# Side-chain swaps in a minibinder against a bacterial N-acetyltransferase

Target, a bacterial N-acetyltransferase: MKTLPGKYASPEGRLIIAEYNSEIAGCVAVKKIGEGVCEMKRLYVRPKFRGKKIGRMLAERIVADASDIGYDLMRLDTLERLKEAISLYRSMGFKETTAYVYNPIEDVVYMELKLNS

Starting binder: SEERIRRAGLKMLKLMRYLKKEDKLELLDAFLDVMVDDPKMAARLRKEFVEVIEEQEKHREEYLKEDEAKKKAAGGKKWRWYYLSKDGQTVEEN

Here is the predicted structure of the unmutated complex.
């Protein structure tokens, strides 16, 4: 119905909070970091609700929202040890962005997903 | 505007008043990351919101009781989604 132009990256930021049976289960956010580029941030599932399905639901919704808004690329970073999160992102089509790091200081993995055709 | 962001933050804090402080802080930091670009404003608002959280903690057991009664009254297993947007978009429910 309503189409967002490519140069209209609005909203610049969005927080999604999931509630199940009147209980908050978790959240995820997206923030603009460049023209047509956004970042997924703060994916969090409360311990009581930990499971692959809730984290996936939140991530899928924020990716869908970012695409509807009109972003072309979504980026994220995560810790290398968070294997389940990396597996989730990979299954959604995120691919690792490798950079030459002559002296890595921390175990951070950067990933990105192309949102529009 | 800072006032619109403050109102949205207070609404979010009311929604999560029964949560453990740890959970509240996670959601608060997610909120500030998205809603506020200016670090000085983020620090000011965070200080204000932490004071609200501290006050809520004094009554957390009462809020837990109210929330459990609300869950029983709801009766069904239902997802609800709240959307907070930097450009002033409203909270949305399914």
């Amino acid at each position: 119905m309503k189409t967002l132009p490519g140069k209209y990256a609005s909203p610049e930021g969005r927080l999604i909070i999931a509630e199940y049976n009147s209980e908050i289960a978790g959240c995820v956010a997206v923030k603009k970091i460049g023209e047509g580029v956004c970042e997924m941030k703060r994916l969090y599932v409360r311990p009581k609700f930990r499971g692959k399905k809730i984290g996936r639901m939140l991530a899928e919704r924020i990716v869908a929202d970012a695409s509807d808004i009109g972003y072309d690329l979504m980026r994220l970073d995560t810790l290398e040890r968070l294997k389940e999160a990396i597996s989730l992102y990979r299954s959604m089509g995120f691919k690792e962005t490798t950079a030459y790091v002559y002296n890595p200081i921390e175990d951070v993995v950067y990933m990105e997903l192309k949102l529009n055709s | 505007s800072e006032e619109r962001i403050r109102r949205a933050g207070l609404k979010m804090l009311k929604l999560m008043r029964y949560l453990k402080k740890e959970d509240k802080l996670e959601l608060l930091d997610a909120f500030l990351d998205v809603m506020v670009d200016d670090p000085k404003m983020a620090a000011r608002l965070r200080k204000e919101f932490v004071e609200v959280i501290e006050e809520q903690e004094k009554h957390r057991e009462e809020y837990l009781k109210e929330d459990e009664a609300k869950k029983k009254a709801a009766g069904g297993k239902k997802w609800r989604w709240y959307y907070l947007s930097k450009d002033g978009q409203t909270v949305e429910e399914n």

All structures, and every gain, loss or lack of change in binding, were computed rather than measured.

## p.Phe31His and p.Tyr83Arg

The starting binder was the first template, the best design so far. Its helical Phe31 rested against target Leu15, while its strand residue Tyr83 contacted target Ile16 and hydrogen-bonded to Arg61.

With both swaps, predicted binding was lower. His31 only grazed target Leu15. Arg83 formed a salt bridge with target Asp65 but lay near Arg14 and Arg61, so charge repulsion may have added to the cost of weaker hydrophobic packing.

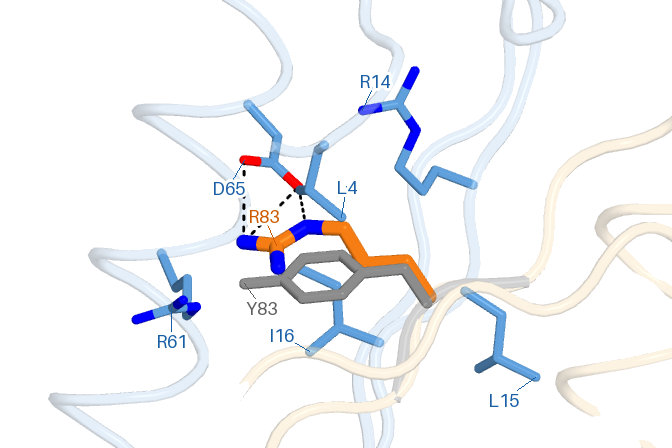
The p.Tyr83Arg swap near target Arg14, Ile16, Arg61 and Asp65, with the old side chain gray, the new one orange and target residues blue. Each close-up shows one of several predicted models, with close polar atoms joined by dashes; the text counts only contacts that most of the models share.

## p.Val34Thr and p.Leu84Gly

Binder Val34 lay against target Gly13, Arg14 and Ala29, and Leu84 made a backbone hydrogen bond with target Leu15.

These swaps yielded a binder predicted to grip less firmly than the template. Thr34 traded target Ala29 for Leu15, and Gly84 kept the backbone bond. Glycine may have loosened the strand, while threonine brought a hydroxyl into a largely nonpolar contact.

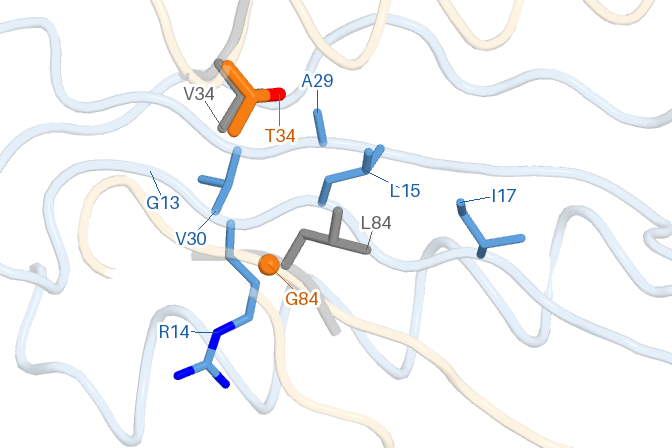
The p.Val34Thr and p.Leu84Gly swaps near target Gly13, Arg14, Leu15 and Ala29.

## p.Leu15Ser and p.Asp33Gln

Binder Leu15, in the first helix, brushed target Ile24. Binder Asp33 contacted target Lys31 and Lys41 and formed a salt bridge with Arg42.

The computed verdict was destabilizing for binding. Ser15 had no stable target contact, and Gln33 replaced the salt bridge with a hydrogen bond. A neutral amide probably suited this basic patch less well than a carboxylate.

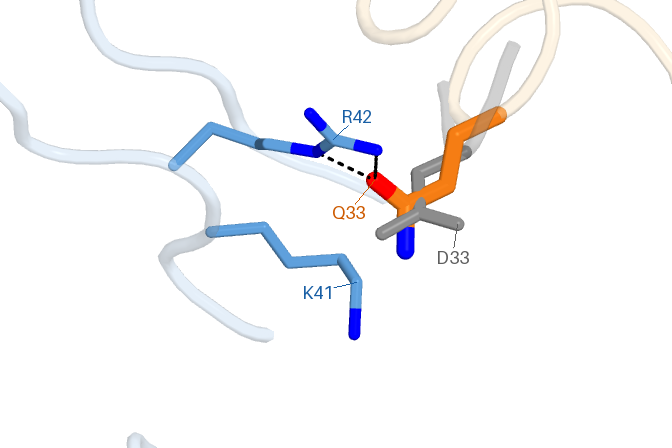
The p.Asp33Gln swap beside target Lys41 and Arg42.

## p.Val36Trp, p.Trp81Gln and p.Lys86Asn

Binder Val36 had no lasting target contact. On the binder strand, Trp81 lay against target Ile16, Ala18, Met57, Leu58 and Arg61. In the following loop, Lys86 paired with target Glu12 and bonded to the Gly13 backbone.

Modelled binding fell. Trp36 remained unengaged, Gln81 retained only target Ile16 and Arg61, and Asn86 lost both polar links. Withdrawing a large ring from a hydrophobic patch was a plausible cause, though it was not tested alone.

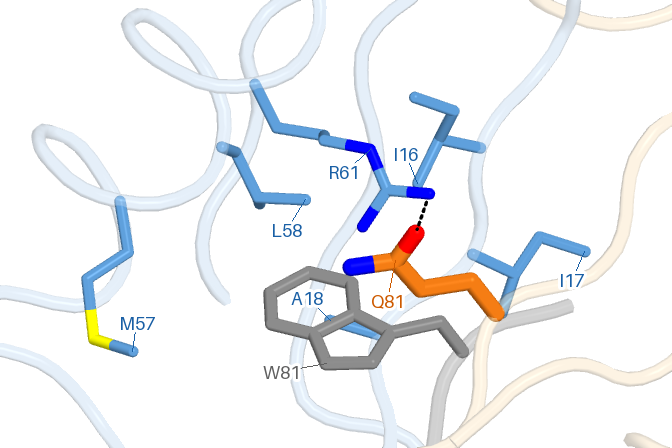
The p.Trp81Gln swap among target Ile16, Ala18, Met57, Leu58 and Arg61.

## p.Asp23Asn and p.Val36Ala

Asp23, in the binder's second helix, hydrogen-bonded to target Tyr44 and formed a salt bridge with Arg46. Binder Val36 made no steady contact.

The variant was predicted to hold the target far less firmly, and it could not be placed with confidence. Removing the charge opposite target Arg46 may have mattered, but there were no reliable new contacts to support this.

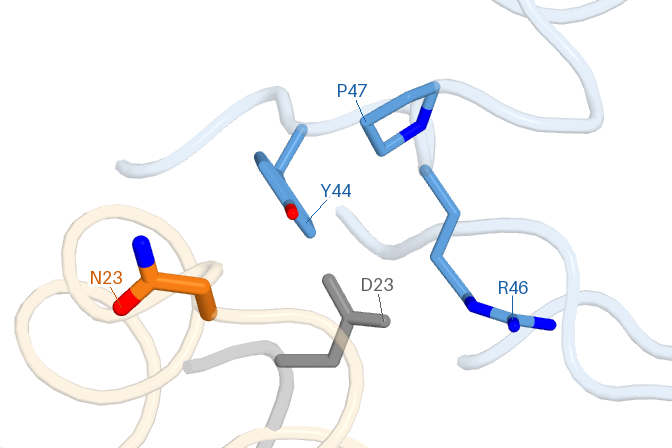
The p.Asp23Asn swap, laid onto the template's pose, near target Tyr44 and Arg46.

## p.Asp37Trp, p.Lys77Asn and p.Tyr83Pro

Binder Asp37 paired with target Lys31 but sat near the like-charged Glu12. Binder Lys77 made a hydrogen bond involving the backbone with target Asn21, and Tyr83 engaged target Ile16 and Arg61.

This set was strongly destabilizing for predicted binding. Trp37 and Asn77 hydrogen-bonded to target Glu12 and Tyr20, respectively, while Pro83 hardly reached the target. Proline lacks a backbone NH and fits strands poorly, so it may have distorted the segment that paired with the target.

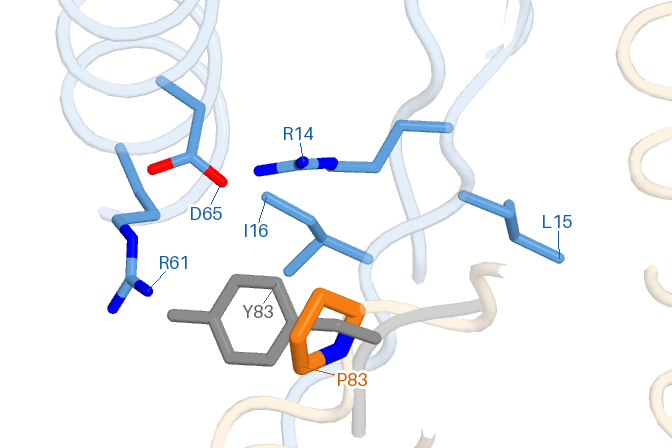
The p.Tyr83Pro swap near target Arg14, Leu15, Ile16 and Arg61.

## p.Leu27Asn and p.Asp87Asn

Leu27, in the binder's second helix, rested on target Ile17. The binder's loop residue Asp87 skimmed target Ser10.

Predicted binding was higher, and this variant became the template. Both asparagines touched the target only lightly. Elsewhere, binder Met16 reached target Ile17, and binder Glu26 and Asp33 gained salt bridges with target Arg42 and Lys31, although binder Asp23 lost its bridge to target Arg46. The benefit may have come from a resettling of the helices.

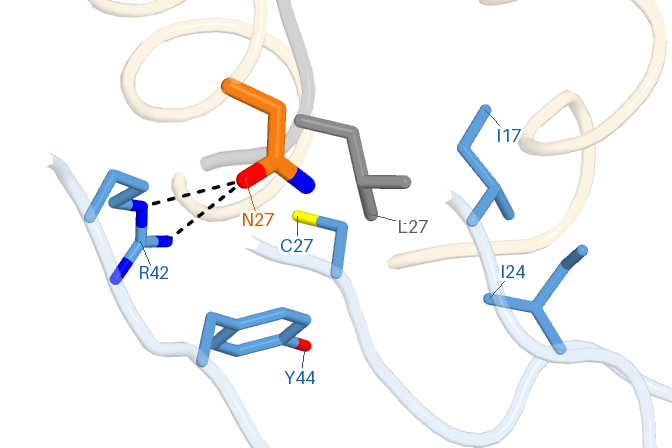
The p.Leu27Asn swap near target Ile17, Cys27, Arg42 and Tyr44.

## p.Trp79Phe and p.Ser85Thr

Both positions lay on the binder's first strand. Trp79 covered target Ala18, Tyr20, Ile54 and Met57, while Ser85 grazed target Gly13 and Arg14.

The swaps gave a binder with a much weaker predicted grip than the template. Phe79 no longer reached target Ala18, and Thr85 met target Pro11. The smaller ring probably filled the hydrophobic site less completely, although the threonine could also have contributed.

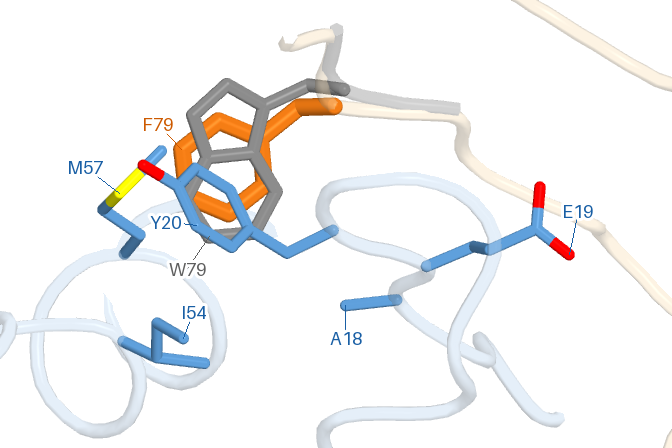
The p.Trp79Phe swap among target Ala18, Tyr20, Ile54 and Met57.

## p.Lys11Gly and p.Leu15Phe

In the binder's first helix, Lys11 had no consistent target contact, and Leu15 lightly touched target Ile17 and Ile24.

The pair was computed to be strongly destabilizing for binding, and no trustworthy pose emerged. Glycine may have weakened the helix, but the contacts could not explain the result.

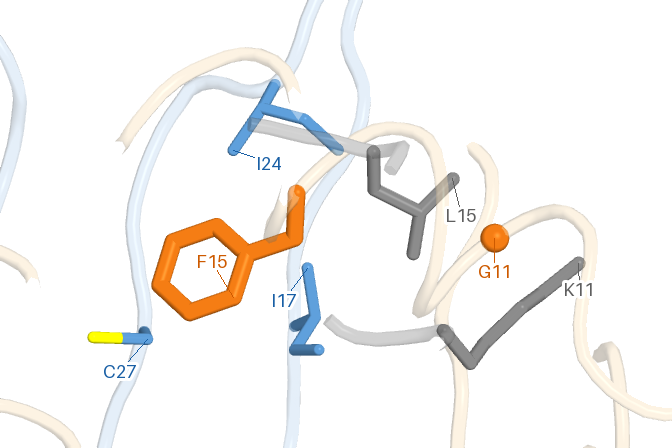
The p.Leu15Phe and p.Lys11Gly swaps, with target Ile17, Ile24 and Cys27.

## p.Glu26Arg, p.Gly76Asp and p.Arg80Lys

Binder Glu26 formed a salt bridge with target Arg42, and Gly76 brushed target Asn21. Binder Arg80 lay against target Glu19 and shared a backbone hydrogen bond with it.

Predicted binding held about steady, and the template was retained. Arg26 gave up the bridge and leaned on target Tyr44, Asp76 stayed peripheral, and Lys80 kept the backbone bond. Binder Ser85 gained a hydrogen bond to target Arg14. The lost contacts were apparently dispensable or compensated.

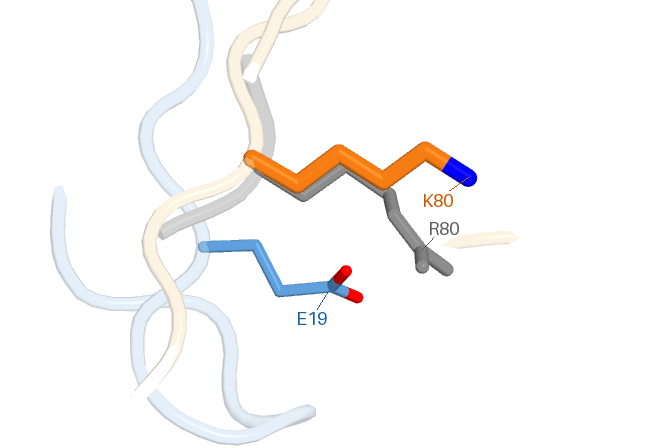
The p.Arg80Lys swap beside target Glu19.

## p.Leu15Phe and p.Tyr83His

Binder Leu15 sat at the edge of target Ile17 and Ile24. Binder Tyr83 contacted target Ile16 and hydrogen-bonded to Arg61.

The resulting binder was expected to grip far less firmly than the template. Phe15 remained marginal, and His83 kept target Ile16 while moving its hydrogen bond to Asp65. Binder Met16 lost target Ile17, and binder Trp79 lost target Met57. The modest changes at the swapped sites did not account for so large a drop.

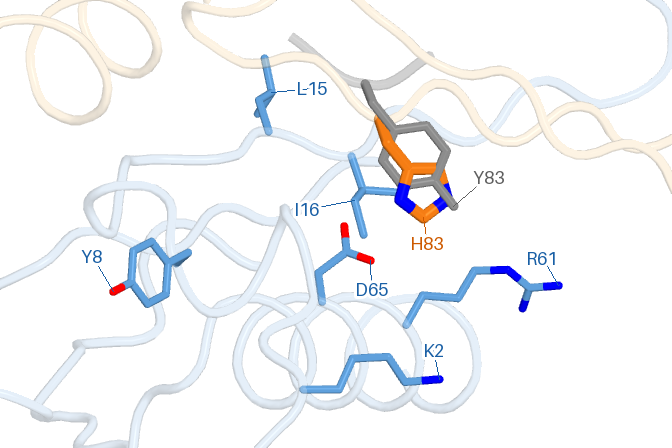
The p.Tyr83His swap near target Ile16, Arg61 and Asp65.

## p.Phe49Leu, p.Tyr83His and p.Gln89Leu

Phe49, in the binder's third helix, and Gln89, in its second strand, made no regular contact with the target. Binder Tyr83 still engaged target Ile16 and Arg61.

This combination was predicted to stabilize binding and became the template. Neither leucine engaged the target, His83 again bonded to target Asp65, and binder Asn87 reached target Pro11. Because His83 had also appeared in a much poorer variant, its effect seemed to depend on context. The leucines may have acted through the binder's own fold.

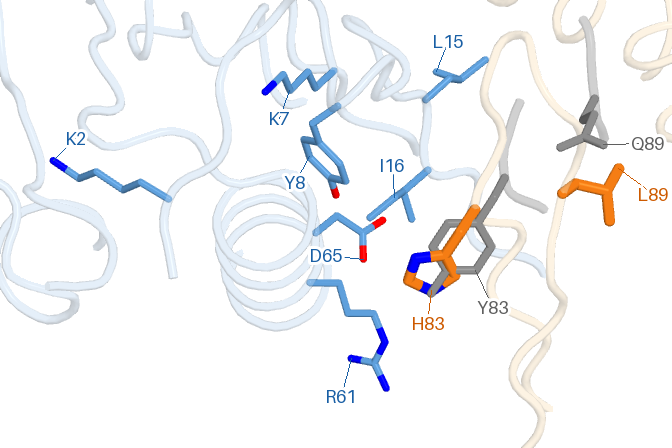
The p.Tyr83His and p.Gln89Leu swaps, with target Ile16, Arg61 and Asp65.

## p.Asn27Asp, p.Leu49Phe and p.His83Tyr

Binder Asn27 grazed target Leu15, and Leu49 had no steady target partner. Binder His83 contacted target Ile16 and hydrogen-bonded to Asp65.

Computed binding was much lower. Asp27 gained a salt bridge with target Arg42, Phe49 stayed unengaged, and Tyr83 bonded to target Arg61 again, while binder Met16 lost target Ile17. Two swaps undid parts of the preceding gain, and the new charge may have been costly so near nonpolar target residues.

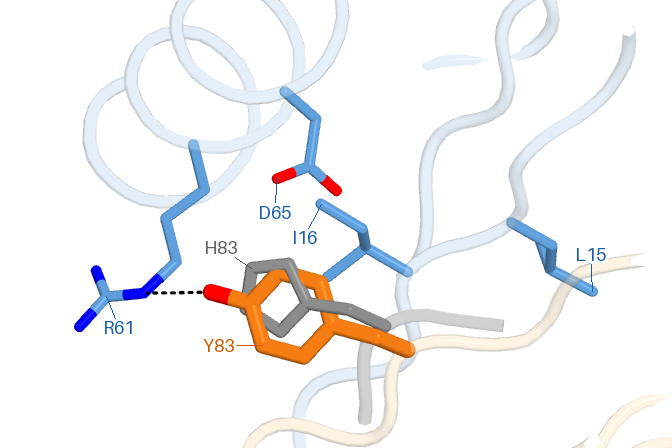
The p.His83Tyr swap near target Ile16, Arg61 and Asp65.

## p.Asp23Lys and p.Arg80Lys

In this comparison, binder Asp23 showed no stable target contact. Binder Arg80 held target Glu19 through a backbone bond, packing and a salt bridge.

The swaps produced a binder predicted to hold on far more weakly, and its pose shifted. Lys23 found no partner, and Lys80 lost the salt bridge. Lys80 had been tolerated in an earlier variant, which pointed toward Lys23, whose positive charge may have been unwelcome near target Arg46.

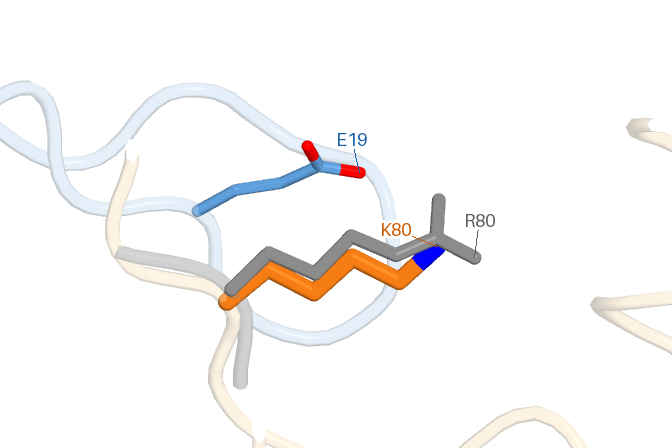
The p.Arg80Lys swap next to target Glu19.

## p.Leu15Phe and p.Lys24Leu

Neither Leu15, in the binder's first helix, nor Lys24, in its second, touched the target consistently.

The modelled effect was stabilizing for binding, and the variant became the template. Neither new side chain engaged the target, and binder Asp33 lost a salt bridge with target Lys41, so the contacts did not explain the gain. Phe15 had twice accompanied large predicted losses, suggesting that any benefit depended on Leu24 or the updated template, perhaps through packing within the binder.

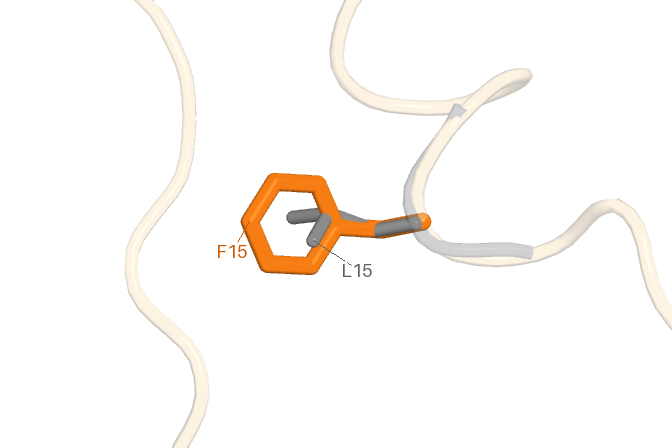
The p.Leu15Phe swap, with no target residue close enough to be drawn.

## p.Asp23Glu and p.Leu84Tyr

Here binder Asp23 contacted target Ile24 and formed a salt bridge with Arg46. Binder Leu84 bonded to the backbone of target Leu15 and nestled against Leu15 and Ile17.

Predicted binding dropped sharply. Glu23 kept the bridge and bonded to target Tyr44, and Tyr84 preserved the leucine's contacts. However, binder Glu26 lost its bridge to target Arg46, and binder Met35 lost target Arg14. The larger side chains may have nudged the helix out of position.

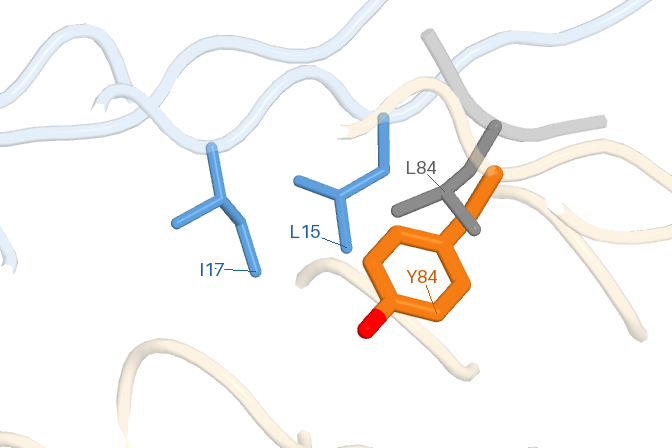
The p.Leu84Tyr swap beside target Leu15 and Ile17.

## p.Lys78Gly and p.Leu84Phe

Near the start of the binder strand, Lys78 lay along target Tyr20 and bonded to the Asn21 backbone. Binder Leu84 again engaged target Leu15 and Ile17.

This variant was predicted to grip far less firmly than the template. The backbone bonds survived, but Gly78 lost target Tyr20, and Phe84 stopped packing against target Leu15. A more flexible strand end and an ill-fitting ring could each have contributed.

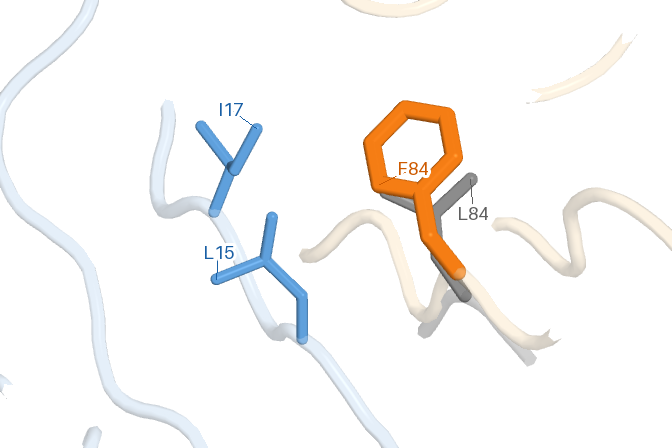
The p.Leu84Phe swap beside target Leu15 and Ile17.

## Final design and what the predictions favored

The best design carried p.Leu15Phe, p.Lys24Leu, p.Leu27Asn, p.Phe49Leu, p.Tyr83His, p.Asp87Asn and p.Gln89Leu. Its predicted binding was far better than that of the starting binder, and its interface was modelled with confidence.

Final binder: SEERIRRAGLKMLKFMRYLKKEDLLENLDAFLDVMVDDPKMAARLRKELVEVIEEQEKHREEYLKEDEAKKKAAGGKKWRWYHLSKNGLTVEEN

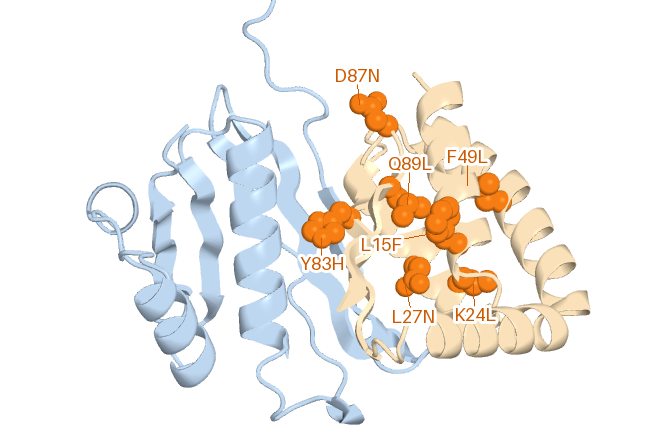
The whole final complex, with the target pale blue, the binder pale orange and side chains that differ from the start as orange spheres.

The predictions favored a binder strand paired with the target's, with backbone bonds from binder positions 78, 80, 82 and 84 to target Asn21, Glu19, Ile17 and Leu15. Large aromatics suited the adjoining hydrophobic surface, with binder Trp79 on target Tyr20, Ile54 and Met57, and binder Trp81 on target Ala18, Met57 and Leu58. Binder position 84 did best with leucine. Position 83 suited a ring able to hydrogen-bond, with histidine reaching target Asp65 in the best design.

On the binder's second helix, the predictions favored Asp23 opposite target Arg46, Asp33 opposite target Arg42, nonpolar Val34 beside target Gly13 and neutral Asn27 beside target Ile17. The acid at binder position 26 appeared less essential, and leucines at 24, 49 and 89 accompanied gains without steady target contact.

Since swaps were always combined, individual effects remained inferences. The predictions nonetheless argued against shrinking either tryptophan, placing glycine or proline in the pairing strand, putting arginine at binder position 83 or an aromatic at 84, and replacing binder Asp23, even with glutamate.